A tyrosine on one of the target's helices is the landmark of this binding site, its broad ring offering a face to pack against and a hydroxyl for hydrogen bonding. The target is a response regulator transcription factor from an Ignavibacteria bacterium, possibly just one domain of it, and the binder is a nanobody. All structures and effects on binding described here come from computation, with none measured in an experiment.

Target sequence: MKKVLIADDNKYMLDALQEIIQIGGYRAEVADVDRPFKLSNELPDLILMDIKMSGKDGRVICRELKSKLKTKNIPIILLSASHQLHDSALEAGADDFMAKPFSMNELLEKINNLLIKK

Starting nanobody: QVQLQESGGGLVQAGGSLTLSCAVSGLSANIFMLGWFRQAPGKEREFVAAILLIGTKTYYTDSVKGRFTISRDNAKNTVFLQMNSLKPEDTAVYYCAALTLASISNIGNSKAIDYWGQGTQVTVSS

Predicted complex (target, then binder):
């Protein structure tokens, strides 16, 4: 079962995203966003990450993950309330970008496309 | 289009109970939460309770926990707010709202919510 890591500091968003991921047939894991971001030794198969998180920028974290041999191949989808952040998200190395609002099927389609490719 | 119609408001004595209903139609695939907000005279609209449409989770502001219960009837597309042990400070216009994932990200800011009912008055006398 593929594992999807969710990084978001909003409890309502986390609950909604966990339900969407589980309906899609994936295992959901929630990142600890109250500390400096780090991955466990069991790497996820895909990362969903909000750009704006409690004093952190998901684009910075994305660039860091893509710079490391161990994590550079993990697909990353960046989420934002603004379409205007699309180009900067891709420039940061994100594999895809999703502007809010979106439907469950729109998110699951992007996740599936990234998990069956590469 | 999402349409929301509240009912069940009225005048009730302190300690009493009321059930509010919200008839919901036209839900789009990007609506993930339904909720209740209230606005007391001279105050901003504030969050009261919400229910996640996928799954079973419910949420309450601290001042109503243990007294109010949000629920839904999927067959009738209706959301309910059971209000028990009512206090004069619960006096407000109560609004039903529909929330996208963008609205959920900022639920404490009523300006982030685009879909509202017309409201129903609840008055709690001492």
């Amino acid at each position: 079962m593929k594992k999807v890591l969710i990084a978001d500091d909003n409890k309502y968003m986390l609950d909604a995203l966990q339900e969407i991921i589980q309906i899609g047939g994936y295992r959901a894991e929630v990142a600890d966003v109250d500390r400096p971001f780090k991955l466990s030794n069991e790497l996820p198969d895909l990362i969903l990450m909000d750009i704006k998180m409690s004093g952190k920028d998901g684009r910075v974290i994305c660039r860091e993950l893509k710079s490391k041999l161990k994590t550079k191949n993990i697909p990353i989808i960046l989420l934002s309330a603004s379409h205007q952040l699309h180009d900067s998200a891709l420039e940061a190395g994100a594999d895809d970008f999703m502007a809010k609002p979106f439907s469950m099927n729109e998110l699951l389609e992007k996740i599936n496309n990234l998990l069956i490719k590469k | 289009q999402v349409q929301l119609q509240e009912s069940g408001g009225g005048l009730v004595q302190a300690g009493g109970s009321l059930t509010l209903s919200c008839a919901v139609s036209g839900l789009s695939a990007n609506i993930f939460m339904l909720g209740w907000f209230r606005q007391a005279p001279g105050k901003e609209r504030e969050f009261v309770a919400a229910i996640l449409l996928i799954g079973t989770k419910t949420y309450y502001t601290d001042s109503v926990k243990g007294r109010f219960t949000i629920s839904r009837d999927n067959a009738k597309n209706t959301v309910f707010l059971q209000m028990n042990s009512l206090k004069p400070e619960d006096t407000a216009v109560y609004y039903c709202a529909a929330l996208t994932l963008a609205s959920i990200s900022n639920i404490g800011n009523s300006k982030a919510i685009d879909y509202w009912g017309q409201g129903t008055q609840v008055t709690v006398s001492s």

Numbering runs sequentially along each chain, without an antibody scheme. The landmark is target Tyr12, surrounded by binder Met33, Tyr59, Ile104 and Ile107. Nearby, target Asp15 forms a salt bridge with binder Lys57 and a hydrogen bond with binder Tyr59. The nanobody's CDR1 and CDR3 loops also reach the target's stretch from Lys100 to Met104. Each candidate is built on the running best and compared with it.

The first candidate, A29P/G108H, is expected to enhance affinity. In CDR1, Pro29 grazes target Ser103, as alanine did, and now Met104 too. In CDR3, His108 brushes target Tyr12, where glycine had no steady contact. Such light touches explain little, though both substitutions could restrict loop flexibility. The pair is carried forward.

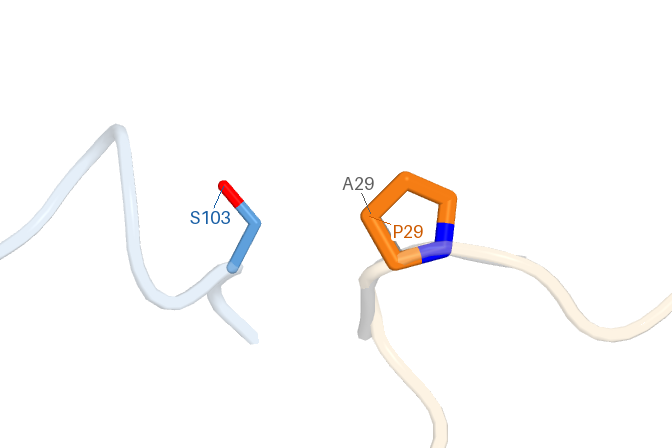
A29P beside target Ser103, with the old side chain in gray, the new one in orange and target residues in blue. Dashes in these pictures mark polar contacts in a single prediction; only those that persist from model to model count as bonds in the text.

With I54K/G55L, predicted affinity falls. Binder Ile54 in CDR2 rests against target Glu19, Ile20 and Ile23. Lysine gains a backbone hydrogen bond to Glu19 but leaves Ile20, while Leu55 presses on Glu19, which glycine only skimmed. Contacts between CDR3 and target Lys100 and Pro101 also disappear, suggesting that local gains come at the expense of the wider fit.

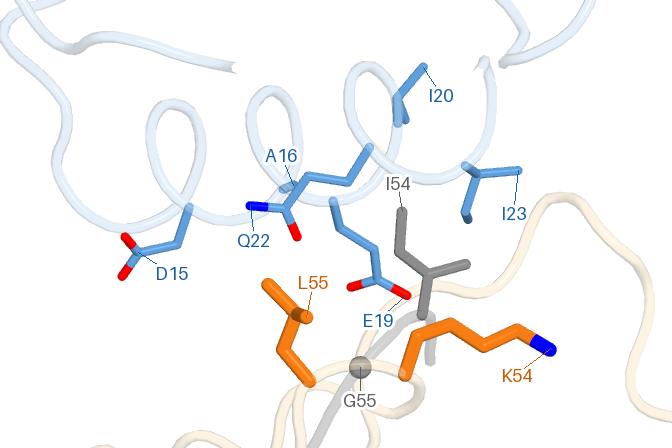
I54K/G55L with target Asp15, Ala16, Glu19, Ile20, Gln22 and Ile23.

F32Y/L101M is computed to be strongly unfavorable. Binder Tyr32 hydrogen-bonds to the backbone of target Phe102 but gives up the phenylalanine's packing on target Ile20 and Met104. Binder Met101 retains leucine's partners, target Met13 and Phe102, although its CDR3 neighbors lose their hold on target Lys100 and Pro101. A hydroxyl may suit the greasy patch poorly, but the two substitutions cannot be separated.

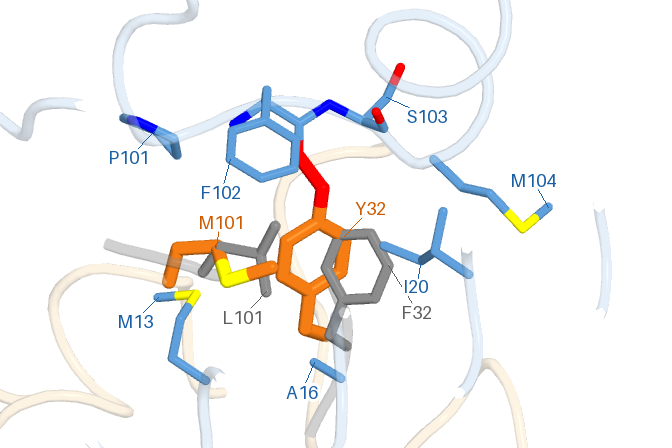
F32Y/L101M among target Met13, Ala16, Ile20 and Pro101 through Met104.

M33I/L52W is expected to reduce affinity sharply, and the complex cannot be modelled with confidence. In the running best, binder Met33 lies against target Tyr12, and binder Leu52 against target Asp15 and Ala16. A branched isoleucine or a bulky tryptophan could upset that fit, though there are no reliable new contacts to check.

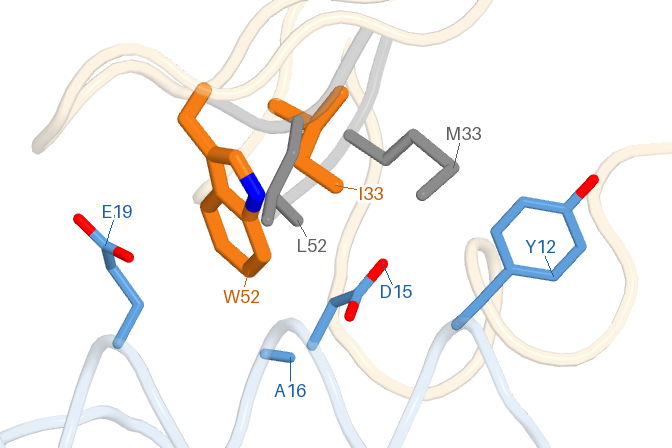
M33I/L52W near target Tyr12, Asp15, Ala16 and Glu19.

Predicted affinity falls steeply for I54W/K57E, which also lacks a trustworthy pose. Replacing binder Lys57 with glutamate removes the salt bridge and would set a negative charge beside target Asp15. Tryptophan may also be too large for isoleucine's place against the target helix.

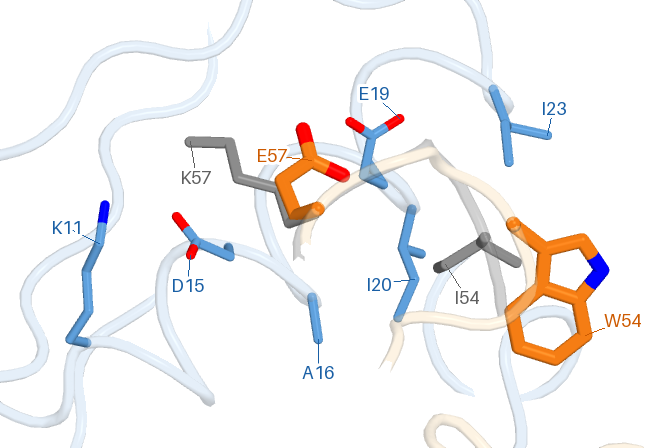
I54W/K57E laid onto the earlier design's pose, with target Lys11, Asp15, Ala16, Glu19, Ile20 and Ile23.

The candidate I54R/L101F is computed to be unfavorable. Binder Phe101 extends leucine's contacts to target Ala16, Leu17 and Ile20, but Arg54 keeps only target Ile23 of isoleucine's partners. Binder Thr100 and Ala102 lose target Pro101 and Lys100, respectively. More packing at one position need not improve the whole interface.

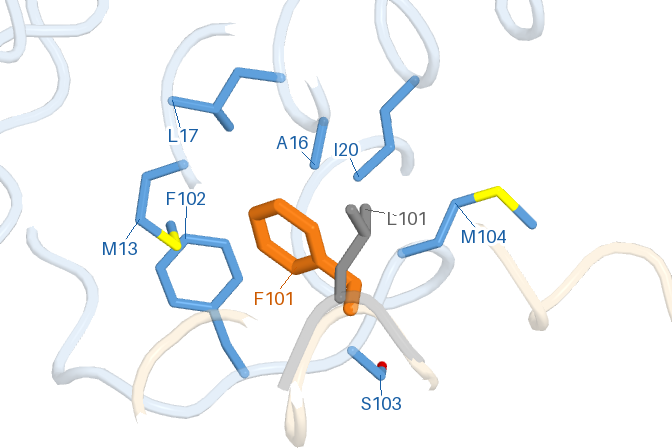
L101F, with the old binder laid onto the new pose, among target Met13, Ala16, Leu17, Ile20, Phe102, Ser103 and Met104.

F32H/L52V is expected to reduce affinity greatly, leaving the binder's placement uncertain. Histidine is more polar than the phenylalanine that covers target Ile20 and Met104, and valine has less reach than leucine toward target Asp15 and Ala16. Either could weaken the packing.

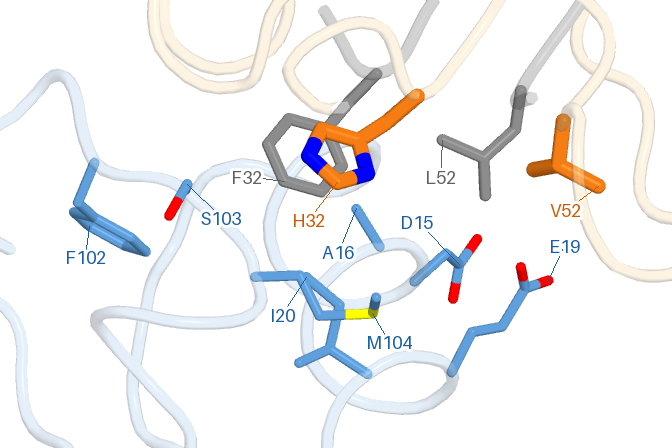
F32H/L52V with target Asp15, Ala16, Glu19, Ile20, Phe102, Ser103 and Met104.

For I54K/H108Y, the computed effect is strongly unfavorable. Binder Tyr108 turns histidine's light touch on target Tyr12 into packing and a hydrogen bond. Lys54, however, retains only target Ile23, and CDR3 again loses contacts with target Lys100 and Pro101. Every candidate with a positive charge at binder position 54 has lost its contact there with target Ile20, which hints that nearby Glu19 does not make this a good place for one.

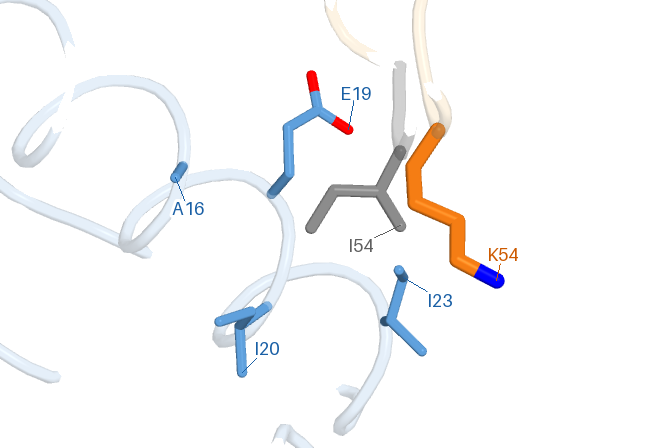
I54K beside target Ala16, Glu19, Ile20 and Ile23.

Predicted affinity rises with I54V/L101N. The smaller Val54 keeps target Glu19 and Ile20 while releasing Ile23. Binder Asn101 leaves target Met13, packs on target Pro101 and Phe102, and hydrogen-bonds to the latter's backbone. Binder Phe32 trades target Met104 for Ala16 and Phe102, and binder Ser105 loses its hydrogen bond to target Lys100. This candidate becomes the running best.

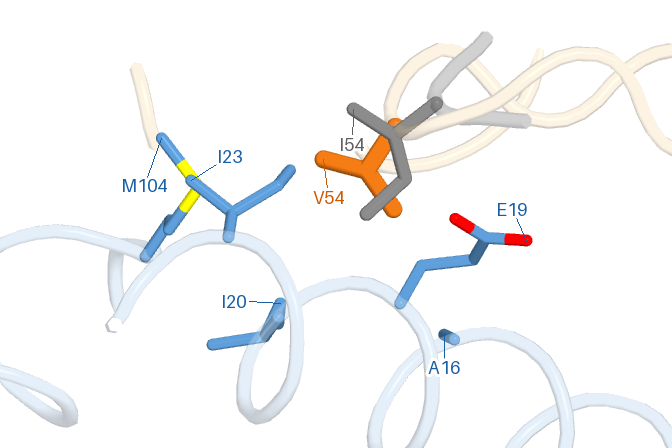
I54V with target Ala16, Glu19, Ile20, Ile23 and Met104.

The reversion N101L, on its own, is expected to reduce affinity substantially. Leucine regains target Met13, but its side chain cannot hydrogen-bond to the backbone of target Phe102, and binder Phe32 returns to target Met104 from Ala16 and Phe102. In this background, the asparagine's polar contact and the packing that accompanies it appear valuable.

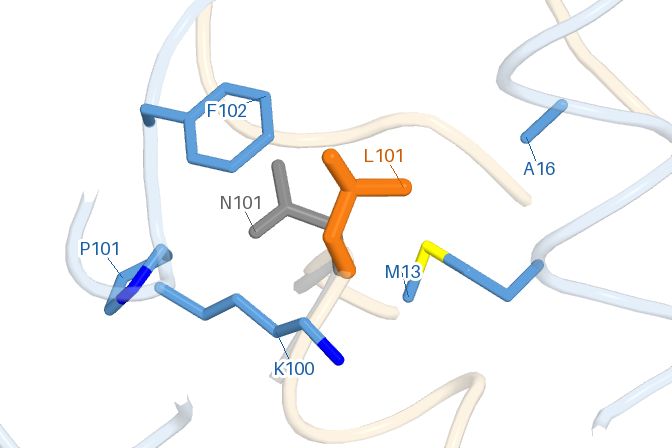
N101L among target Met13, Ala16, Lys100, Pro101 and Phe102.

The other reversion, V54I, leaves predicted affinity essentially unchanged. Both branched side chains pack on target Glu19 and Ile20, so the extra carbon seems to matter little. Together, the reversions attribute the earlier gain to Asn101. The running best keeps Val54.

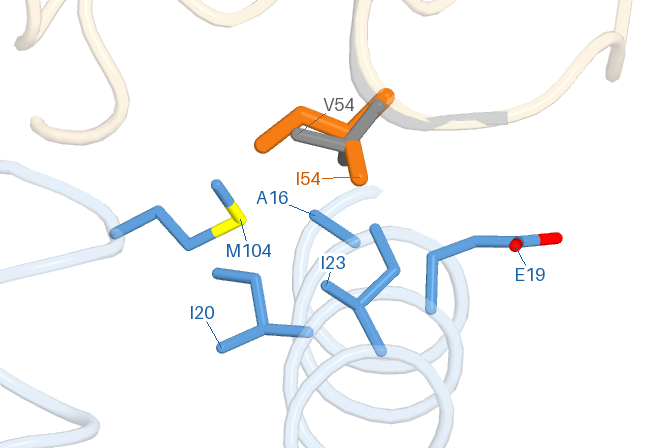
V54I beside target Ala16, Glu19, Ile20, Ile23 and Met104.

Y59K is computed to be highly unfavorable, with no dependable pose. Binder Tyr59 does two jobs, packing on target Tyr12 and hydrogen-bonding to target Asp15. Lysine could in principle pair with the aspartate, but its flexible chain is probably a poor replacement for the ring.

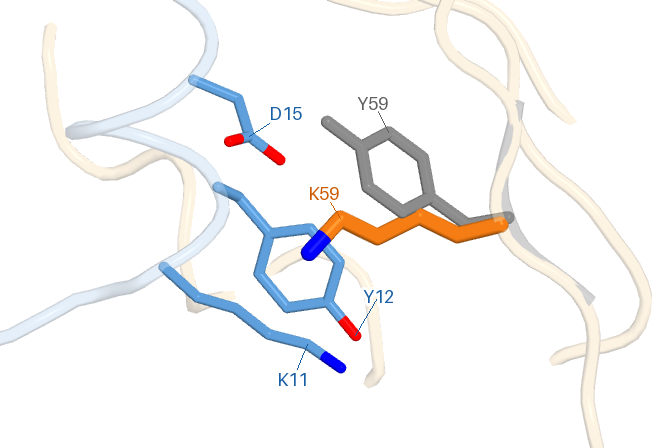
Y59K laid onto the earlier design's pose, with target Lys11, Tyr12 and Asp15.

N30Y is expected to enhance affinity. Binder Asn30 in CDR1 already contacts target Pro101 and Phe102. Tyrosine keeps both and reaches target Glu106, adding packing and a hydrogen bond. Its length and polar tip seem well matched to a nonpolar surface bordered by an acid, and Tyr30 joins the running best.

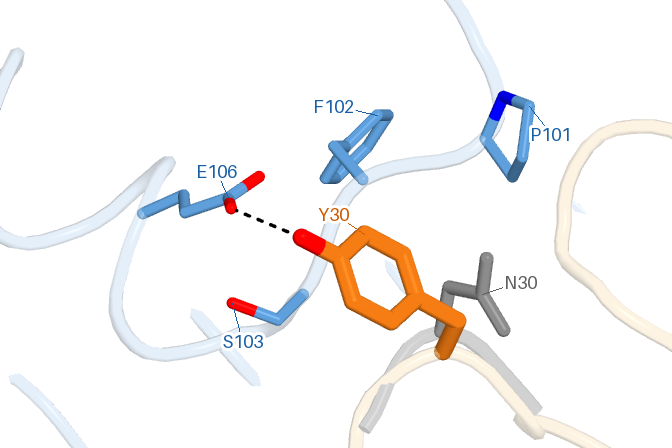
N30Y with target Pro101, Phe102, Ser103 and Glu106.

Predicted affinity drops with L52M/I104H. Binder Met52 preserves leucine's contacts with target Asp15 and Ala16. Binder His104 makes a backbone hydrogen bond to target Asn10 but abandons isoleucine's packing on target Tyr12 and Met13. That exchange is a plausible cause, though it is not tested alone.

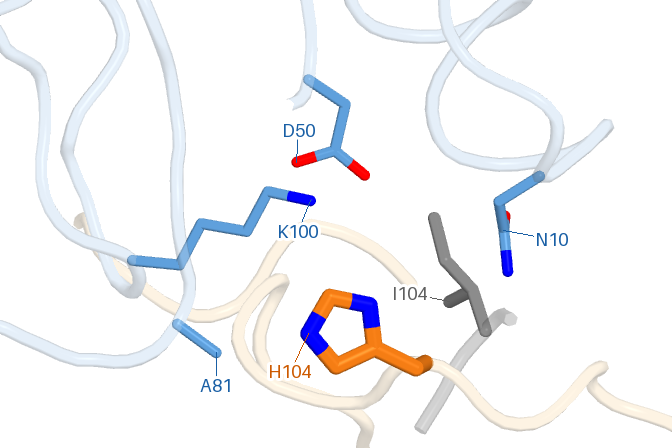
I104H, with the old binder laid onto the new pose, near target Asn10, Asp50, Ala81 and Lys100.

N101L/A102L is computed to be favorable. Binder Leu101 again forgoes the hydrogen bond and packs on target Met13 and Phe102. Binder Leu102 keeps alanine's contacts with target Lys100 and Pro101 and extends to target Ala81. Since N101L alone was unfavorable earlier, the added packing may compensate, but Tyr30 is now present too and A102L is never tested alone. Both substitutions are kept.

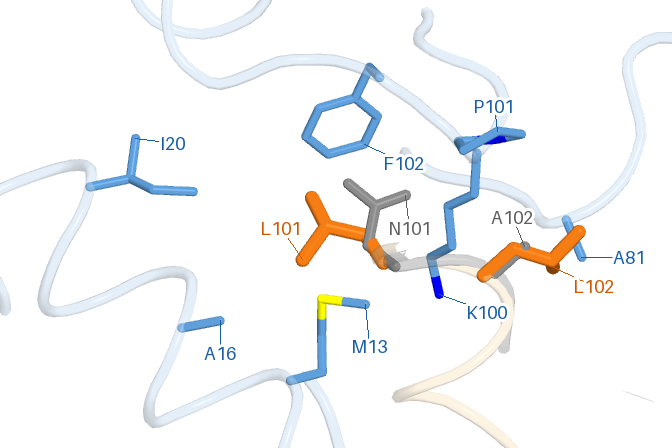
N101L/A102L among target Met13, Ala16, Ile20, Ala81, Lys100, Pro101 and Phe102.

This is the best design overall, carrying A29P/N30Y/I54V/A102L/G108H, with position 101 back at its original leucine. Its interface is modelled confidently, and its predicted affinity is far above that of the starting nanobody.

Final nanobody: QVQLQESGGGLVQAGGSLTLSCAVSGLSPYIFMLGWFRQAPGKEREFVAAILLVGTKTYYTDSVKGRFTISRDNAKNTVFLQMNSLKPEDTAVYYCAALTLLSISNIHNSKAIDYWGQGTQVTVSS

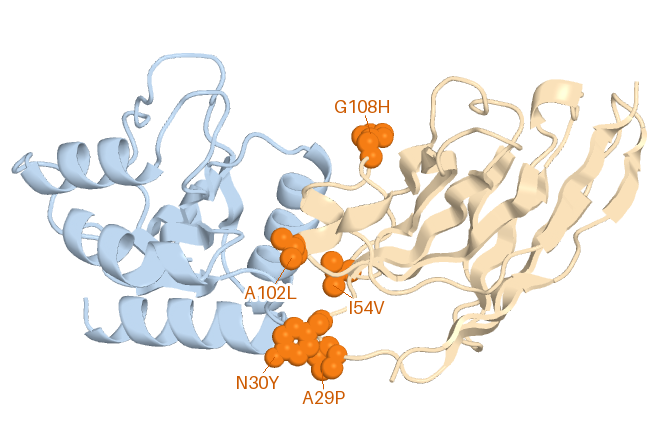
The whole final complex, with the target in pale blue, the binder in pale orange and side chains that differ from the start as orange spheres.

The predictions favor a binder that surrounds target Tyr12 with Met33, Tyr59, Ile104 and Ile107, and meets target Asp15 with the charge of Lys57 and the hydroxyl of Tyr59. Along the target's helical surface, they favor phenylalanine at binder position 32, leucine at 52 and valine or isoleucine at 54. Across the site, binder Tyr30 supplies a ring that reaches target Glu106, while CDR3 stays close to target Lys100 and Pro101. Binder position 101 depends on context, with asparagine preferred beside Ala102 and leucine doing well alongside Leu102 and Tyr30.

The clearest substitution to avoid is lysine in place of binder Tyr59. Paired substitutions also caution against charge or great bulk at binder position 54, an acid at 57, and more polar residues at 32 or 104. A new hydrogen bond tends to be favored when it adds to existing packing, and often disappoints when nonpolar contact is surrendered for it.